Shaping a nanobody against pyridoxamine 5'-phosphate oxidase

The starting design is a 117-residue nanobody that has no reliably defined position on its target, pyridoxamine 5'-phosphate oxidase from Streptomycetaceae. All structures and changes in binding described here are computed, and none is confirmed by measurement.

Target sequence: MEETSGTQDAGGPAEGAARAGCPDGIRRALAEHTTVTLAYADEDGPQACAVLYAAGTTPDGAPALYFVTAAHTRHGRALGRPGARAAFTVQRDGQEWSGLRGVQGRGGCRPLSGAERDAGWRAYTARFPFVAADDRLRAALERTALWELRPDWLRLIDNAQGFGHKEEWGV

Starting nanobody: EVQLVESGGGLVQPGRSLTLSCAASGSSIRLYPMGWYRQAPGKQRELVAAIIEEFTAYADSVKGRFTISRDNAKNSIYLQMNSLRPEDTALYYCARNKSPTKTEYYWGQGTQVTVSS

A model of the two together, with the target as the first chain:
């Protein structure tokens, strides 16, 4: 059974099905960054790309990463297929070893429509206010697809809390 | 420190074309919205064209005549200006947000475009 906490957790007990929401420490760490490196596979093998993202929470409390890109990009073509998955990392460059901090994870990736898109768009524009600062920029982005990566596993590494400190969450 | 340097302005006759360039240094432009703005004498600075990833937007007055593009390898954006008119006369500025979460911009010094009829 999985238990979530602010201490090292390999991962926690078994009463009932649901439960443990994503720990606040992991949610805060996801909110600290604006660029995510996505890792995915296509017919040419492993691929990676960086996109701007906004962290959010779905209505049922699950973490989500929202980003904008076109479906015809290499990553858009690969991640737009049914059942597509990606791994990812977020971290700051230039960290000292004793203070290394970052999040890694993996999950399903898909373009959004309808009410889910509207909710994700609110998170994205709250994170990136330049989108709302000019009507022409906002209109251009509103015509593009908003994408969701919904993690089913996350790991925070945070050496400032002790060397090798980690927190995990998963469904 | 991010620096933006515009070039390619000049004096041209109506109906002619110019290409403006903006070279950025100090930071990549890839993940930032960028744009061209212009300011005619006595008027406020206005957005001409913007680019985010591969998506573009244009002021109505230039749509169909101007094209913005980006070259990530050269860390540059461009503005192709066709069918120039006297009302396009202005000082043209390149701009980039100072960070993805801010509305404050880095600005270039500008390049003058004069369309004389």
């Amino acid at each position: 059974m999985e238990e979530t906490s602010g201490t090292q957790d390999a991962g926690g007990p078994a009463e009932g099905a649901a439960r443990a929401g994503c720990p606040d420490g992991i949610r805060r760490a996801l909110a600290e960054h604006t660029t995510v490196t996505l890792a995915y596979a296509d017919e040419d093998g492993p691929q990676a790309c960086a996109v701007l993202y906004a962290a959010g929470t779905t209505p049922d409390g699950a973490p989500a990463l929202y980003f904008v890109t076109a479906a015809h990009t290499r990553h858009g073509r690969a991640l737009g297929r049914p059942g597509a998955r990606a791994a990812f990392t977020v971290q700051r460059d230039g960290q000292e070893w004793s203070g290394l901090r970052g999040v890694q994870g993996r999950g399903g990736c898909r373009p959004l429509s309808g009410a889910e898109r509207d909710a994700g768009w609110r998170a994205y524009t709250a994170r990136f206010p330049f989108v709302a600062a000019d009507d022409r920029l906002r209109a251009a982005l509103e015509r593009t697809a908003l994408w969701e990566l919904r993690p089913d596993w996350l790991r925070l590494i945070d050496n400032a809390q002790g060397f090798g400190h980690k927190e995990e969450w998963g469904v | 420190e991010v620096q933006l340097v515009e070039s390619g302005g000049g004096l041209v006759q109506p109906g002619r074309s110019l290409t403006l360039s903006c070279a950025a240094s100090g930071s990549s432009i890839r993940l930032y919205p960028m744009g061209w703005y212009r300011q005619a004498p006595g008027k406020q600075r206005e957005l001409v064209a913007a680019i985010i990833e591969e998506f573009t937007a244009y002021a109505d007055s230039v749509k169909g005549r101007f094209t913005i593009s980006r070259d990530n390898a050269k860390n540059s954006i461009y503005l192709q200006m066709n069918s120039l008119r006297p009302e396009d006369t202005a000082l043209y500025y390149c701009a980039r947000n100072k960070s993805p979460t801010k509305t404050e911009y880095y600005w270039g010094q500008g390049t003058q475009v004069t369309v004389s009829s």

Residues are numbered sequentially along each chain, without an antibody numbering scheme. Every mutation is in the nanobody, and each step starts from and is compared with the incumbent, the best design so far.

1. What happens with Glu54Thr/Thr101Phe, which removes a charge from CDR2 and adds an aromatic ring to CDR3? With the nanobody unplaced, neither original residue has an identifiable partner. Prediction: binding is weaker. The variant also lacks a defined position, so contacts cannot explain the loss.

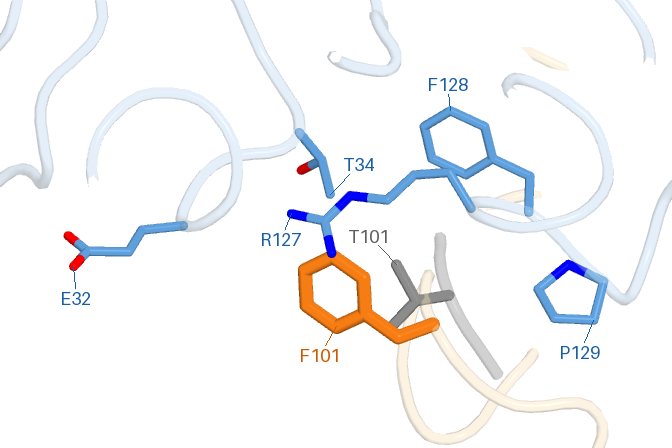
Thr101Phe with target Thr34, Arg127 and Phe128, showing the old side chain in gray, the new one in orange and target residues in blue. These views use one predicted model apiece and draw its polar contacts as dashes; only those that persist from model to model count as bonds in the text.

2. How does Ala59Met fare, lengthening a CDR2 side chain whose contacts are unknown? Prediction: binding is essentially unchanged. The longer, flexible methionine brings no settled placement, and the starting design remains the incumbent.

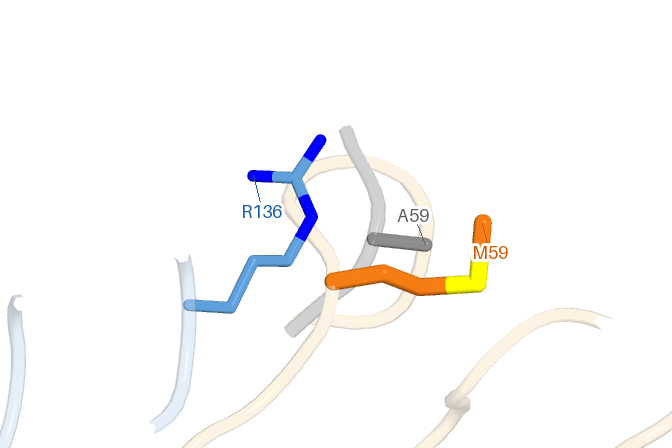
Ala59Met with target Arg136.

3. What does Leu31His do in CDR1, where the leucine has no assignable contacts? Prediction: it makes binding weaker. Placement stays uncertain, so it is only a guess that leucine's shape and nonpolar character suit this position better than a polar ring.

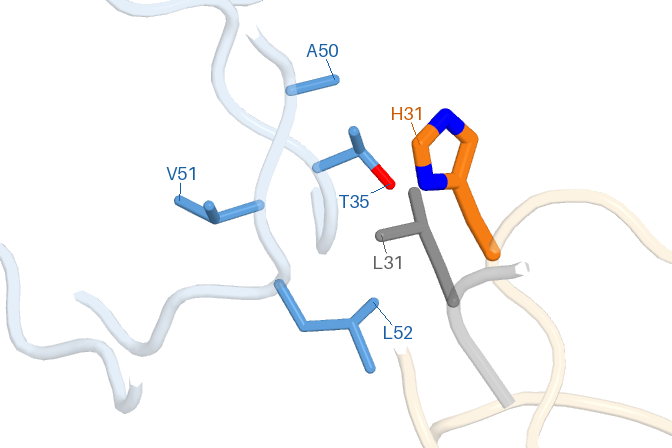
Leu31His with target Thr35, Ala50, Val51 and Leu52.

4. And Leu31Phe/Lys102Trp, which puts aromatic rings in place of that leucine and an equally unplaced CDR3 lysine? Prediction: weaker binding again. There is still no dependable interface to inspect, and the two effects cannot be separated.

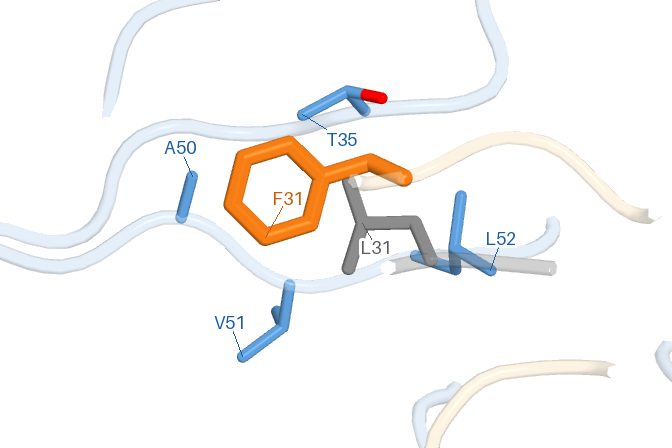
Leu31Phe with target Thr35, Ala50, Val51 and Leu52.

5. What follows from Asn97Leu, which exchanges a polar CDR3 residue with no known partner for a nonpolar one of similar size? Prediction: binding is stronger, and this variant becomes the incumbent. The nanobody now takes a defined position, with Leu97 against target Phe130. Leucine probably covers that aromatic ring more favorably than an amide, which is costly to withdraw from water.

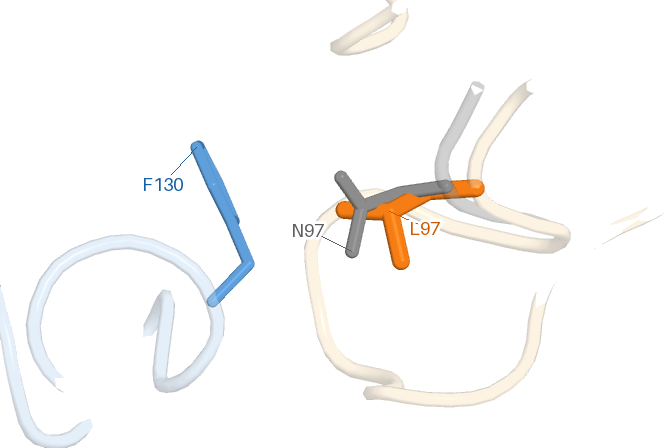
Asn97Leu with target Phe130.

6. In CDR3, Pro100 rests against target Leu52 and Phe128. What is the effect of Pro100Gly? Prediction: binding is much weaker. The nanobody can no longer be placed reliably. Proline offers a nonpolar ring and restrains the backbone, while glycine does neither, so the loss may reflect both missing packing and a looser loop.

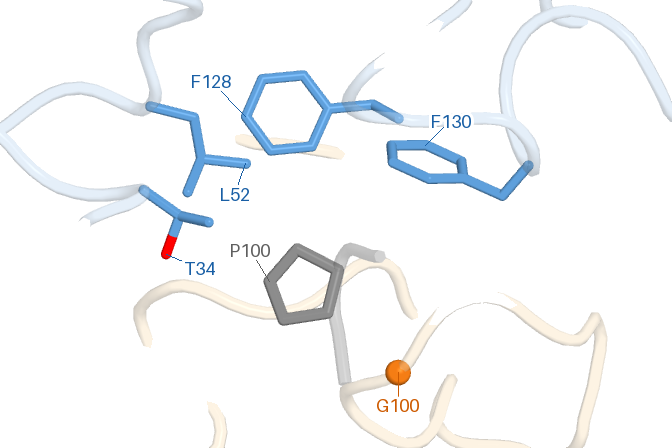
Pro100Gly, laid onto the earlier design's pose, with target Leu52, Phe128 and Phe130.

7. Pro33 in CDR1 and Ile52 in CDR2 both touch target Phe130. What comes of Pro33Leu/Ile52Val? Prediction: the pair gives stronger binding and is carried forward. Both new residues still meet Phe130, and Leu33 also reaches target Leu137. Elsewhere, nanobody Glu53 gains contact with target Leu52, and nanobody Glu54 forms hydrogen bonds to target Thr69 and the backbone of Ala70, while nanobody Phe55 leaves Ala70. A broader hydrophobic patch and a resettled CDR2 may explain the gain, though neither mutation can be credited alone.

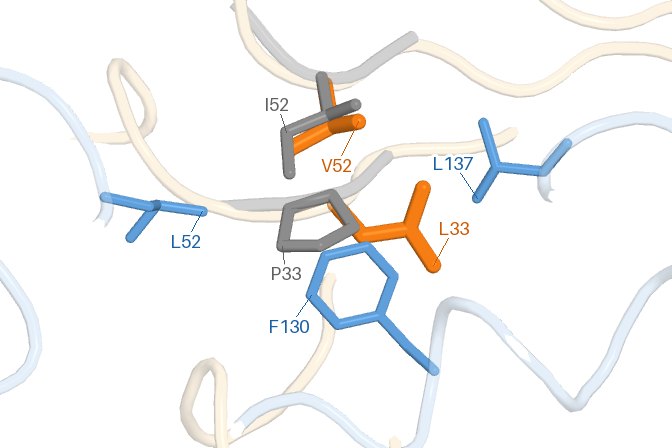
Pro33Leu/Ile52Val with target Leu52, Phe130 and Leu137.

8. Thr101 in CDR3 lies against target Arg127. How does the design respond to Thr101Trp? Prediction: binding becomes far weaker. The defined placement disappears. Tryptophan can stack on arginine in other settings, but this spot seems to prefer a small, polar side chain to a more hydrophobic one.

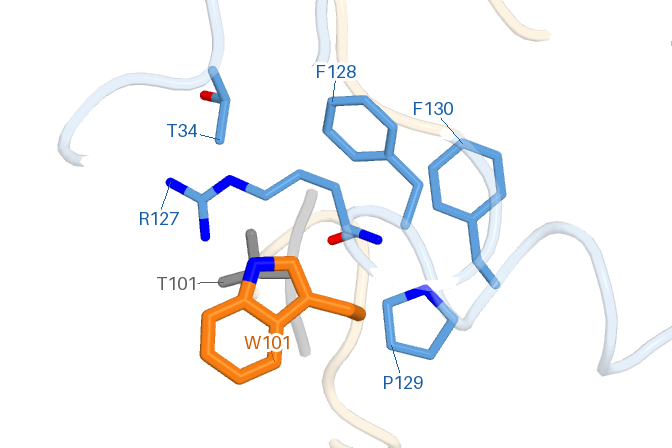
Thr101Trp, laid onto the earlier design's pose, with target Arg127, Phe128 and Pro129.

9. Nanobody Leu31 nestles among target Thr35, Ala50, Val51 and Leu52, while Phe55 in CDR2 meets target Val68, Thr69, Leu141 and Thr144. What should we expect from Leu31Ser/Phe55Pro? Prediction: much weaker binding. No clear arrangement of the complex survives. Both mutations remove hydrophobic surface, and proline may also distort CDR2, so either or both could be responsible.

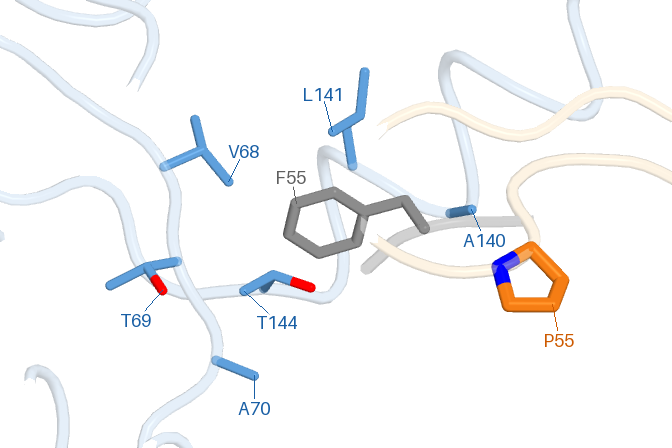
Phe55Pro, laid onto the earlier design's pose, with target Val68, Thr69, Leu141 and Thr144.

10. Ala57 in CDR2 touches Arg136 and Leu137 on a target helix. Where does Ala57Gly lead? Prediction: binding is far weaker. With just a methyl group gone, the nanobody's position becomes uncertain. That group probably supplies useful packing against the helix, and glycine may also make the backbone too mobile.

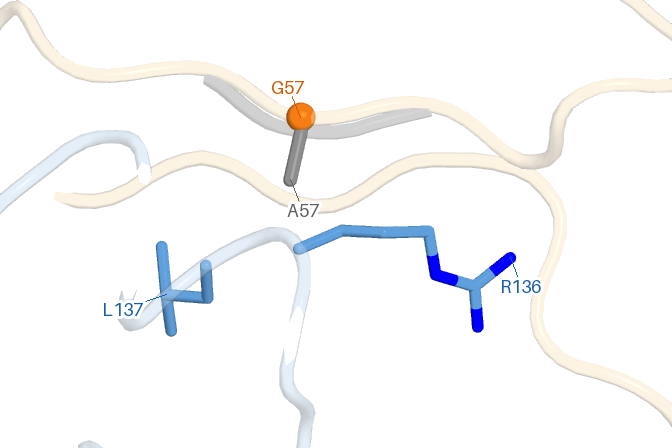
Ala57Gly, laid onto the earlier design's pose, with target Arg136 and Leu137.

11. Arg30 in CDR1 donates a hydrogen bond to the backbone of target Ala50, and nanobody Ala57 sits on target Arg136 and Leu137. What does Arg30Tyr/Ala57Val do? Prediction: binding is stronger, and both mutations join the incumbent. Tyr30 leans on Ala50 in place of the hydrogen bond, and Val57 keeps both helix partners, while nanobody Phe55 loses touch with target Thr69. Fuller nonpolar packing is a plausible reason, but each mutation's share is unknown.

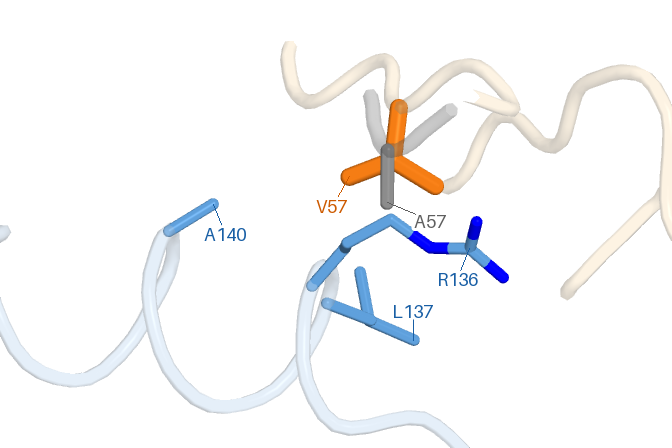
Ala57Val with target Arg136, Leu137 and Ala140.

12. Nanobody Tyr30 contacts target Ala50, and Glu53 in CDR2 both rests on target Leu52 and hydrogen bonds to its backbone. What about Tyr30Arg/Glu53Met? Prediction: this combination makes binding weaker. The restored arginine only grazes Ala50, and Met53 merely brushes target Leu52, Val68, Tyr124 and Leu141. Nanobody Phe55 regains target Thr69, apparently too little to offset a lost hydrogen bond and looser packing.

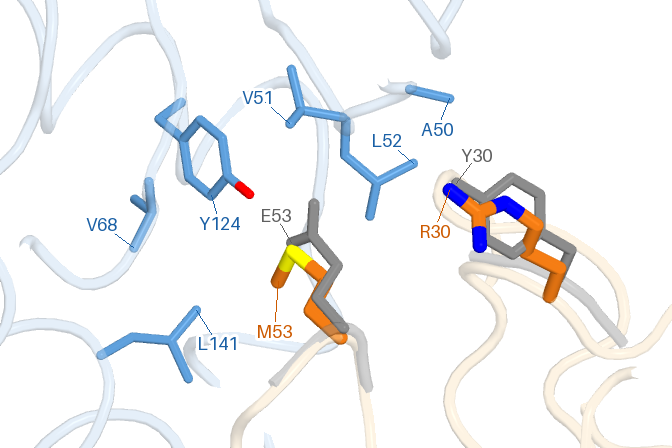
Tyr30Arg/Glu53Met with target Ala50, Leu52, Val68, Tyr124 and Leu141.

13. With nanobody Glu53 bonded to the backbone of target Leu52, and nanobody Leu97 against target Phe130, how does Glu53Met/Leu97Pro fare? Prediction: binding is much weaker. Met53 makes only glancing contact with target Val68 and Tyr124, and Pro97 has no lasting partner, although nanobody Thr101 picks up target Phe128. Losing the hydrogen bond along with part of the cover on Phe130 is the likely cost, and proline may also disturb the base of CDR3.

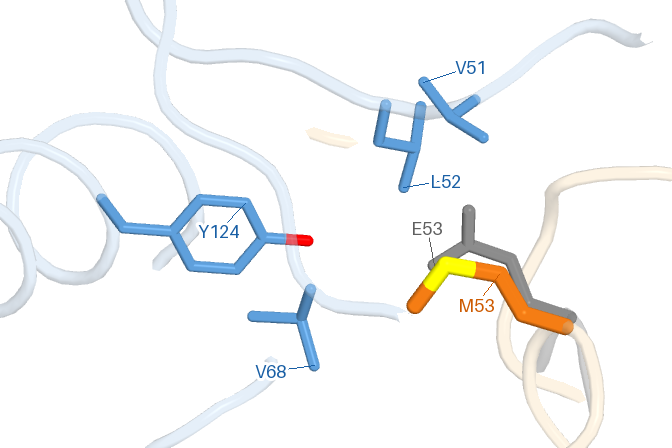
Glu53Met with target Val51, Leu52, Val68 and Tyr124.

14. Nanobody Leu31 contacts target Thr35, Ala50, Val51 and Leu52, and nanobody Thr101 contacts target Arg127. What happens with Leu31Ile/Thr101Val, which roughly preserves both sizes? Prediction: far weaker binding. Ile31 keeps the same partners, but Val101 only skims target Thr34, Arg127 and Pro129. Nanobody Tyr30 loses target Ala50, nanobody Val57 trades target Arg136 for Ala140, and nanobody Lys63 comes near the likewise positive target Arg143. Altered branching at position 31, the missing hydroxyl at 101, or both may shift the wider interface.

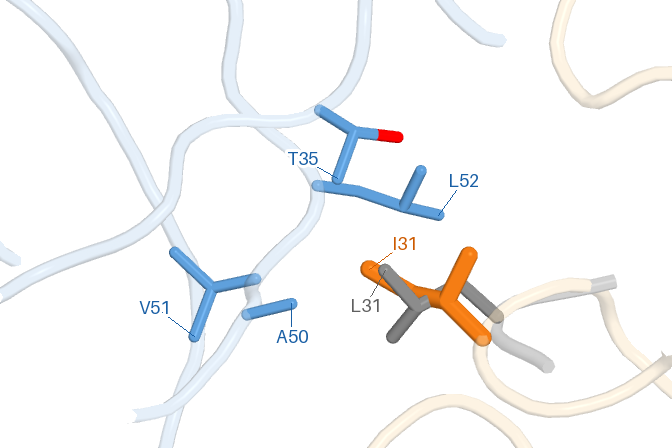
Leu31Ile with target Thr35, Ala50, Val51 and Leu52.

15. Ser99 in CDR3 makes no persistent contact with the target. What does Ser99Glu do by adding a negative charge there? Prediction: binding is stronger, and the mutation is kept. Glu99 has no steady partner either, so the contacts do not explain the gain.

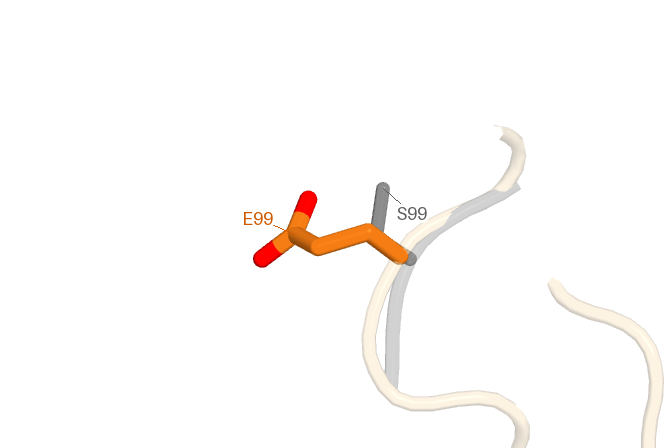
Ser99Glu, with no target residue close enough to be drawn.

The best design overall carries Arg30Tyr/Pro33Leu/Ile52Val/Ala57Val/Asn97Leu/Ser99Glu. Its predicted binding is much stronger than that of the starting design, and its interface is modelled with confidence.

Final nanobody: EVQLVESGGGLVQPGRSLTLSCAASGSSIYLYLMGWYRQAPGKQRELVAAIVEEFTVYADSVKGRFTISRDNAKNSIYLQMNSLRPEDTALYYCARLKEPTKTEYYWGQGTQVTVSS

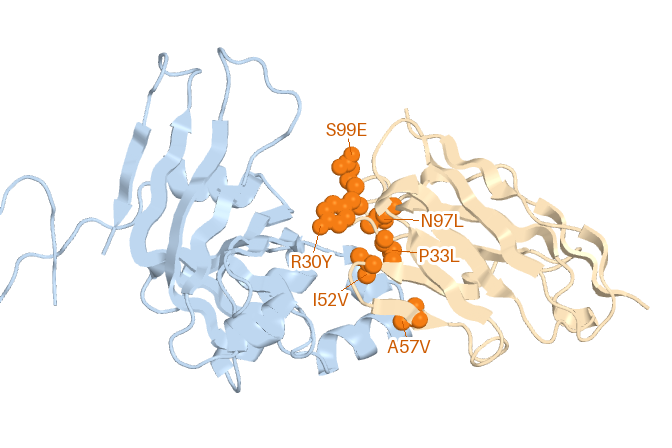
The whole final complex, with the target in pale blue, the nanobody in pale orange and side chains that differ from the start as orange spheres.

So what does this target want from a binder? The predictions favor aliphatic side chains around target Phe130, supplied by nanobody Leu33, Val52 and Leu97. Leu33 and Val57 extend that patch to target Leu137. The nanobody's aromatic Phe55 covers target Val68, Leu141 and Thr144, while its Tyr30 and Leu31 meet target Ala50, with Leu31 also touching target Thr35.

The favored polar contacts come from CDR2, where Glu53 hydrogen bonds to the backbone of target Leu52, and Glu54 to target Thr69 and the backbone of Ala70. In CDR3, the modelled interface has rigid Pro100 against target Thr34 and Phe128, and small, polar Thr101 and Thr103 against target Arg127 and Pro129, respectively. Glutamate is preferred to serine at nanobody position 99, for reasons that remain unclear.

The predictions argue against glycine at nanobody positions 57 and 100, tryptophan at 101 and histidine at 31. Proline at 55 or 97 and methionine at 53 are also suspect, though they appear only in paired mutations. Every variant that replaces Leu31 or Thr101 has weaker predicted binding, so even conservative changes there deserve caution.